# Side-chain changes in a minibinder against a Rhodobacterales phosphatase-like domain

The starting design is a helical minibinder of 91 residues, set against a beta-lactamase hydrolase-like protein with a phosphatase-like domain, from Rhodobacterales. All structures and effects described here come from comparing computed interfaces, and none is measured.

Target sequence: MDLRQITETYSVTPQIEPSDVATLAAMGVKTLICNRPDIENPPALQAAAIQAQADAHGIDFVFNPFQAQTLSQDHVDEQLDALTDAEGPVVGYCASGNRCTIVWALGAAGHVPVDDIIALAQSHGYPFEQLRPALEAAAARNTSTAE

Starting binder sequence: MTEAEERRLEALLDAWFAAPDVPTAYRRQEDAILFRDDHPGVYLALLVGEGPEVRRLIRKWDRAEDRMAKGLPGGREYAAALAASRASFSR

Co-folded model of the target and the binder:
Amino acid sequence: MDLRQITETYSVTPQIEPSDVATLAAMGVKTLICNRPDIENPPALQAAAIQAQADAHGIDFVFNPFQAQTLSQDHVDEQLDALTDAEGPVVGYCASGNRCTIVWALGAAGHVPVDDIIALAQSHGYPFEQLRPALEAAAARNTSTAE
Amino acid sequence: MTEAEERRLEALLDAWFAAPDVPTAYRRQEDAILFRDDHPGVYLALLVGEGPEVRRLIRKWDRAEDRMAKGLPGGREYAAALAASRASFSR
Repeated sequence: MDLRQITETYSVTPQIEPSDVATLAAMGVKTLICNRPDIENPPALQAAAIQAQADAHGIDFVFNPFQAQTLSQDHVDEQLDALTDAEGPVVGYCASGNRCTIVWALGAAGHVPVDDIIALAQSHGYPFEQLRPALEAAAARNTSTAE
Repeated sequence: MTEAEERRLEALLDAWFAAPDVPTAYRRQEDAILFRDDHPGVYLALLVGEGPEVRRLIRKWDRAEDRMAKGLPGGREYAAALAASRASFSR
């Protein structure tokens, strides 16, 4: 299992199997977030199958799926809420870990410098430099809107 | 998004839409997803959603998804085909 650490408490990974959930539980993971729409997987890997294993192991399961063209502030807020509410380590998964990282990055931008976000993503092979315009816009929104 | 990236994405989406069965559709969808994830200029273009070419590609993506969700030819074999497809995703 290929966990890529984003913060002290948040890691991302490519698609997992139901049997991987026991390993996550043994590692102390408390919340598992799926950012992958079910249409991308056969039923055996869909959210309900993974959630059944999370439930069996006492891991909170959050279903926050999106595609690039449907990603909205609601998804960003949902991801941040899950990260904030978690009682310990959180793992997010999608196809490659990319979406799990982008949705976090859009919420963290400004509070974490955009340059640091890009460097962190690059260290895991997520080439976010071309996303800089979106990250800078998010940083402006996140730091100007204590509203 | 470069013109080369646009052509490549369109080709992937057309192949996905044309998939003759569910296992092939899953594989071709994965190809499009991984291409997008490896090309952040493509990801950004789809995220922003502006311009007629990008909106056309988004419509192709959404149509391929919708066709797959509503059962491609062979949709009644869904459970069996998806079980076989799971083995190809186990890497």

The binder's helix 2 lies along the target loop running from R36 to P42 and reaches S96 and N98. Helix 3 covers a partly hydrophobic surface that includes target L71, I102 and L131, while helix 4 meets target I39, Q67 and Q69. Each mutant is made from, and compared with, the best design so far, called the baseline. Mutated positions always belong to the binder.

## 1. Positions 37 and 82

D to H at position 37, together with L to Y at position 82, gives a large predicted loss. In helix 2, H37 keeps the aspartate's hydrogen bond to target S96 but loses its backbone hydrogen bond to N98. Y82, in helix 5, newly touches target D38. Losing a small acid near target R99 may be the cost, though the mutations are not separated.

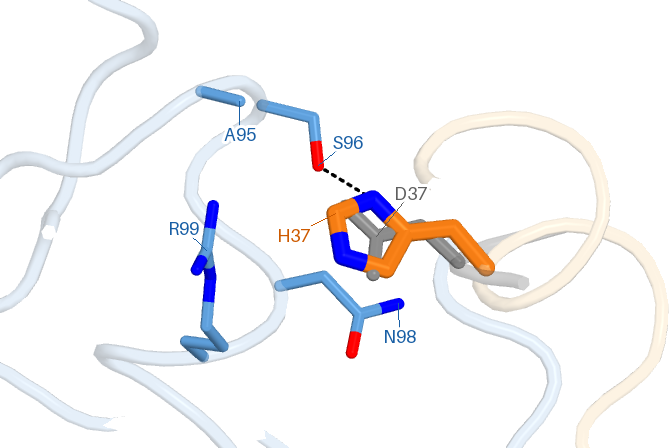
D to H at position 37 near target S96, N98 and R99, with the old side chain gray, the new one orange and target residues blue. Dashes in these pictures mark polar contacts in a single prediction; the text goes by what most predictions agree on, which may be fewer bonds.

## 2. Positions 30 and 33

The mutant with E to N at position 30 and I to T at position 33 ranks worse. The salt bridge from E30 to target R36 becomes a neutral hydrogen bond, and the smaller T33 only grazes target E40, against which isoleucine rested. Either change in helix 2 could account for the loss.

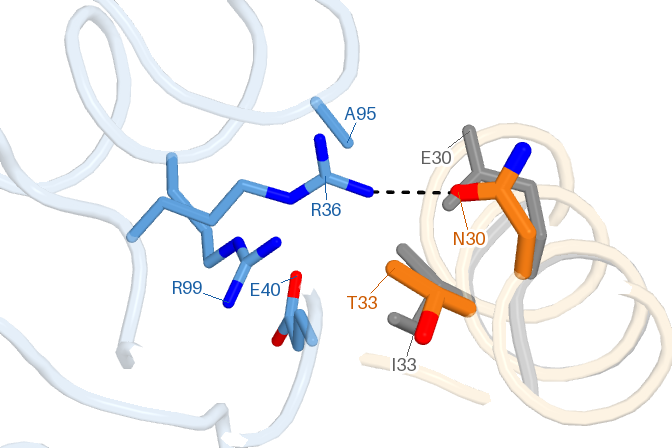
E to N at position 30 and I to T at position 33, with target R36, E40, A95 and R99.

## 3. Positions 30 and 40

Combining E to D at position 30 with P to S at position 40 is predicted to weaken binding greatly. The mutant cannot be placed reliably, so its contacts are unknown. Aspartate may be too short to reach target R36, and serine lacks the ring that lay against target P127, Q130 and L131.

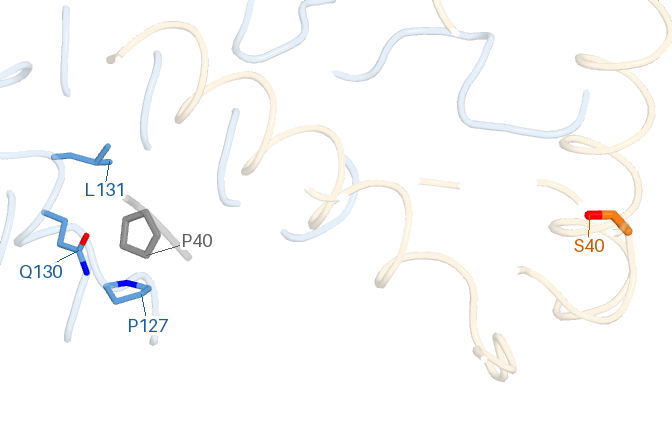
P to S at position 40, with the mutant laid onto the baseline's pose beside target P127, Q130 and L131.

## 4. Positions 68 and 89

With M to K at position 68 and F to L at position 89, predicted binding is reduced. In helix 4, methionine's nonpolar contact with target I39 gives way to a hydrogen bond to that residue's backbone, possibly a poor exchange. Neither residue at position 89 engages the target consistently.

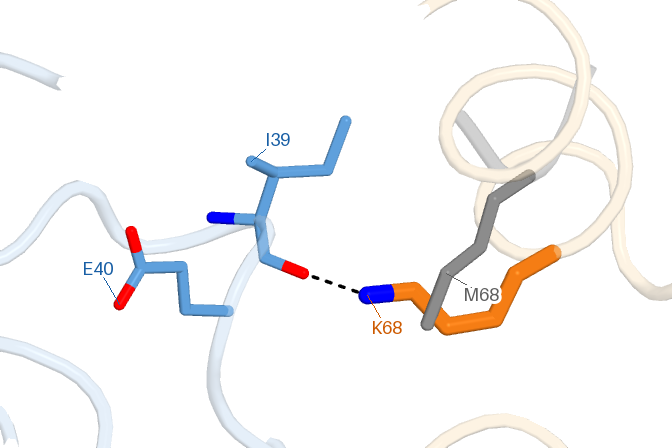
M to K at position 68, beside target I39 and E40.

## 5. Positions 34 and 37

L to Q at position 34, paired with D to Q at position 37, ranks worse. Q34 gives up a faint contact with target S96. Q37 still bonds to S96 but leaves N98, and the salt bridge from binder E30 to target R36 also disappears, suggesting a disturbance along helix 2.

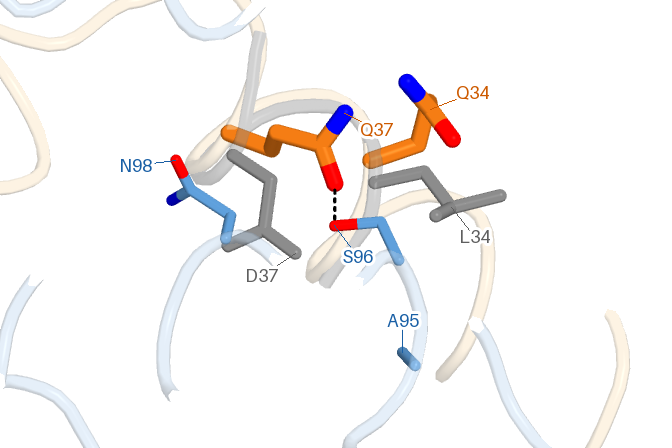
L to Q at position 34 and D to Q at position 37, with target A95, S96 and N98.

## 6. Positions 47 and 89

L to M at position 47 and F to Y at position 89 together bring a predicted gain. M47 touches target L71 more lightly than leucine does, but Y89 brings helix 5 against target T70 and H75, where phenylalanine has no lasting contact. Tyrosine's polar tip plausibly suits these polar neighbours, although its contribution is not isolated. Both mutations enter the baseline.

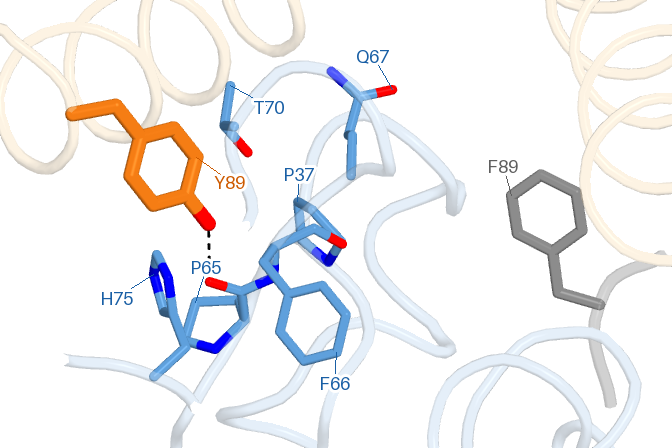
F to Y at position 89, with the old binder laid onto the new pose near target P65, Q67, T70 and H75.

## 7. Position 77

E to T at position 77 leaves predicted binding essentially unchanged. This helix 5 glutamate only brushes target P43, and threonine makes no persistent contact, so little appears to be at stake. The baseline keeps E77.

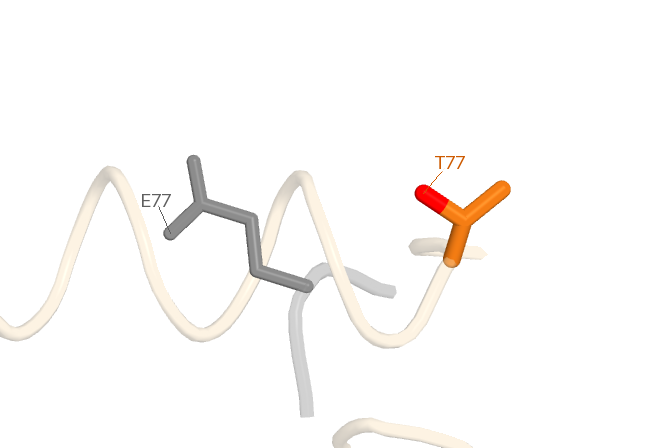
E to T at position 77, with the old binder laid onto the new pose and no target residue close enough to draw.

## 8. Position 61

The mutant carrying W to T at position 61 ranks about level with the baseline. The helix 4 tryptophan now lies only loosely against target Q67 and Q69, and threonine still skims Q69. The large ring seems dispensable in this setting, but the mutation is not carried forward.

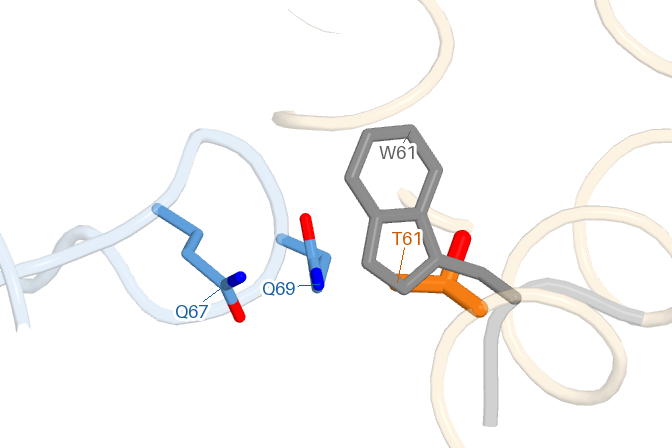
W to T at position 61, beside target Q67 and Q69.

## 9. Positions 33 and 34

A predicted loss follows I to L at position 33 with L to F at position 34. L33 still meets target E40, and F34 adds S96 to its contact with A95. Nearby, however, binder D37 loses its links to target N98 and R99, including a salt bridge the baseline makes to the arginine. Crowding is possible, but the contacts do not settle the cause.

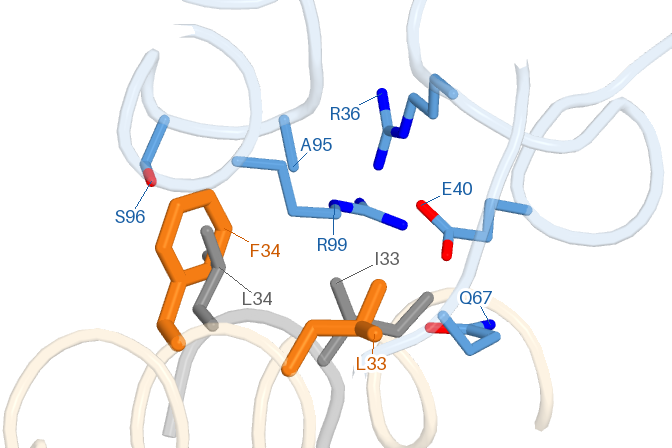
I to L at position 33 and L to F at position 34, near target E40, A95, S96 and R99.

## 10. Position 29

Q to Y at position 29 is predicted to weaken binding sharply. The helix 2 glutamine forms a hydrogen bond with the backbone of target I39, whereas tyrosine merely lies against I39 and E40. Ring contact apparently cannot replace a well-placed bond to this loop.

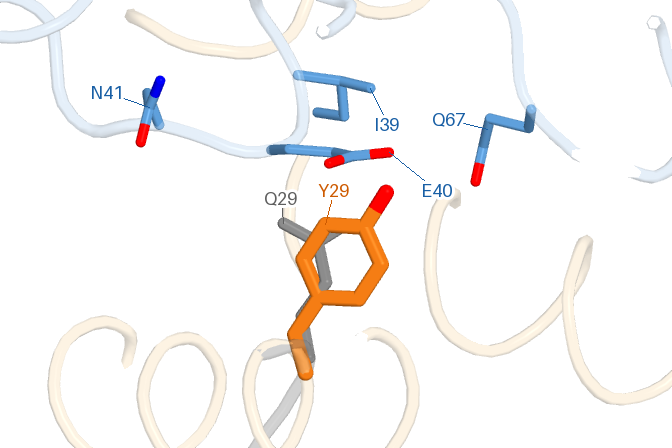
Q to Y at position 29, with target I39, E40, N41 and Q67.

## 11. Position 30

E to S at position 30 ranks far worse. Serine is short and uncharged, and the salt bridge to target R36 vanishes with no contact in its place. This single mutation suggests that both charge and reach matter, consistent with the losses in mutants carrying asparagine or aspartate here.

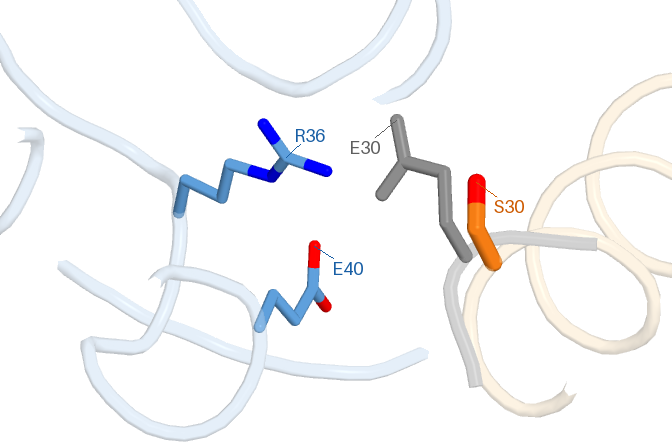
E to S at position 30, beside target R36 and E40.

## 12. Positions 85 and 88

Predicted binding is improved by S to Y at position 85 with S to R at position 88. Both helix 5 serines contribute little contact. Y85 fills the space among target P37, I39, Q67 and T70, forming hydrogen bonds with T70 and the backbone of Q67. R88 lies along target P65 and bonds to the backbone of F63. The longer side chains probably help by bridging a gap, and the pair joins the baseline.

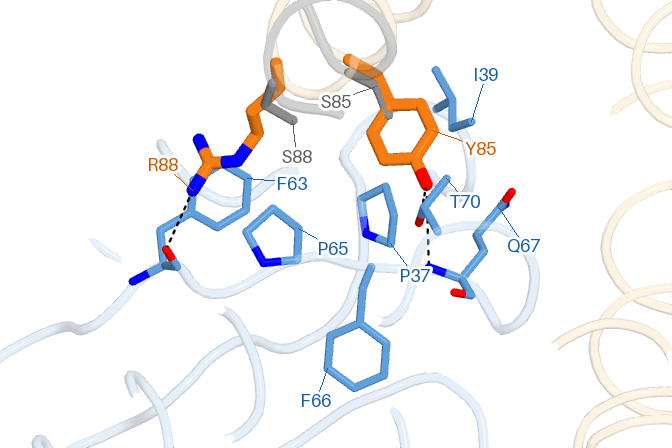
S to Y at position 85 and S to R at position 88, with target P37, I39, F63, P65, Q67 and T70.

## 13. Positions 29 and 44

Q to L at position 29, alongside L to I at position 44, produces a large predicted loss. I44, in helix 3, sits more firmly against target Q130 and L131, but L29 touches E40 without bonding to the backbone of I39. Since the tyrosine mutant also lacks that bond, position 29 is the likelier cause.

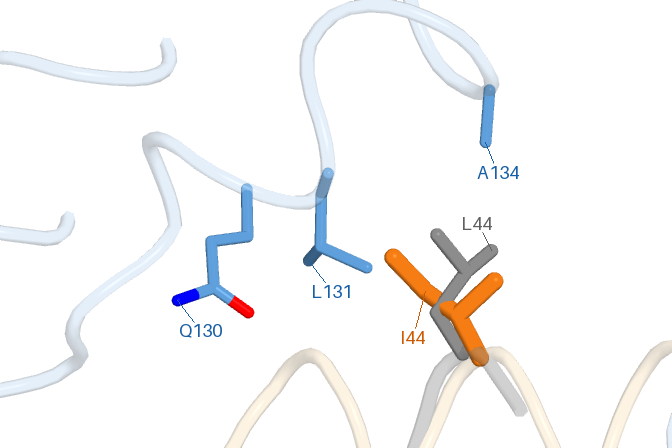
L to I at position 44, beside target Q130, L131 and A134.

## 14. Positions 36 and 38

R to Q at position 36 and D to E at position 38 jointly reduce predicted binding. Binder R36 forms a salt bridge with target E40 and a hydrogen bond with Q69, both lost with glutamine. Binder E38 abandons the aspartate's hydrogen bonds to target S96 and N98. These losses seem to outweigh any relief from removing a positive charge near target R99.

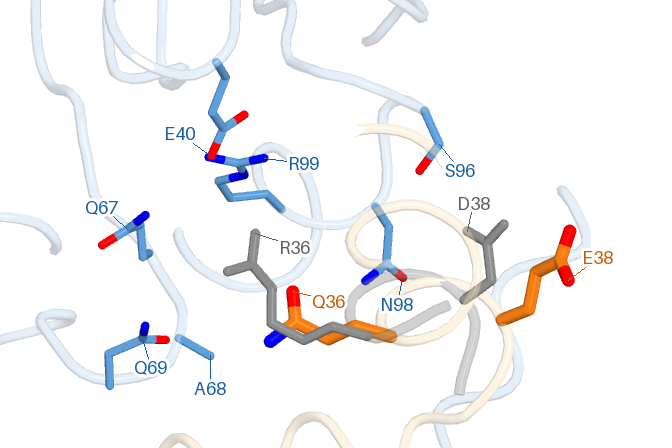
R to Q at position 36 and D to E at position 38, with target E40, Q69, S96, N98 and R99.

## 15. Position 43

Y to F at position 43 is predicted to strengthen binding. The helix 3 ring keeps its contacts with target A68 and I102 and adds L71 and R99. Removing the hydroxyl probably lets it settle into this largely nonpolar site without burying a polar group. The baseline takes up F43.

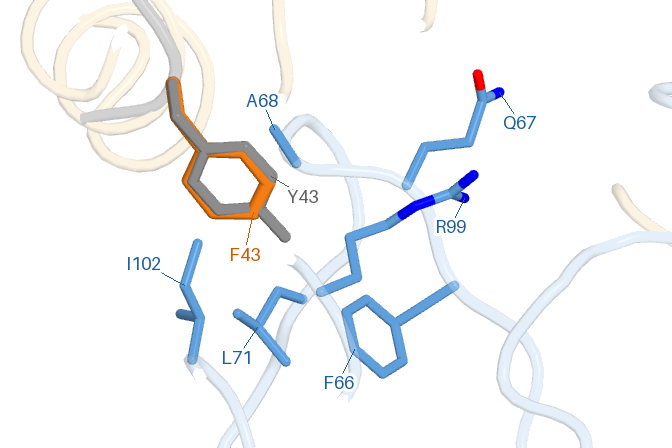
Y to F at position 43, among target A68, L71, R99 and I102.

## 16. Position 37

D to Y at position 37 ranks far worse. Tyrosine rests against target N98 but forfeits both the backbone hydrogen bond to it and the salt bridge with R99. As with histidine and glutamine, a larger side chain without negative charge seems ill suited here.

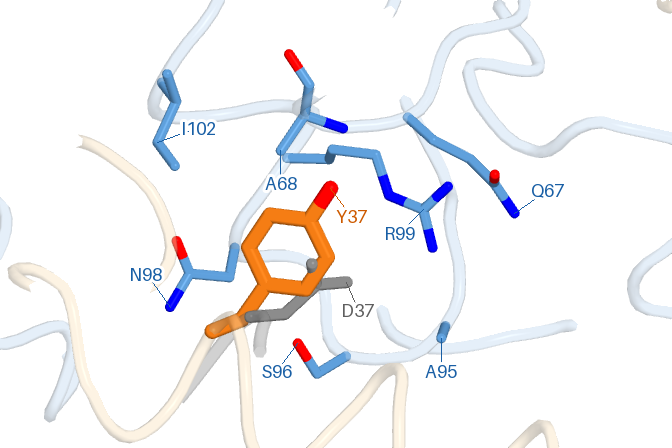
D to Y at position 37, near target S96, N98, R99 and I102.

## What the predictions favor

The best design is mutant 15, which ranks far better than the start and has a confidently predicted interface. It carries F43, M47, Y85, R88 and Y89.

Final binder sequence: MTEAEERRLEALLDAWFAAPDVPTAYRRQEDAILFRDDHPGVFLALMVGEGPEVRRLIRKWDRAEDRMAKGLPGGREYAAALAAYRARYSR

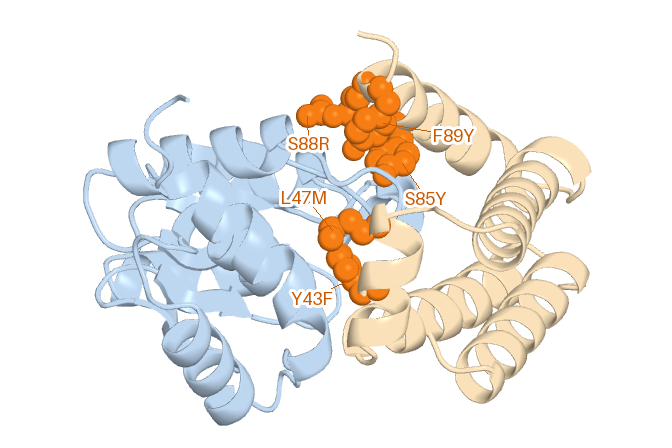
The final complex, with the target pale blue, the binder pale orange and side chains that differ from the start as orange spheres.

The predictions favor precise polar partners on helix 2: glutamine at position 29 for the backbone of target I39, glutamate at 30 for target R36, and aspartate at 37 for target N98 and R99. Binder I33, L34, R36, D38 and P40 also appear worth keeping, though they are tested only in pairs.

On helix 3, position 43 favors an aromatic ring without a hydroxyl. On helix 5, the favored set is tyrosine at 85 and 89 with arginine at 88, combining broad contact with hydrogen bonds to target F63, P65, Q67, T70 and H75. Positions 61 and 77 each tolerate threonine. The changes to avoid are those that shorten or neutralize E30, or that trade the polar bonds of Q29 and D37 for bulk.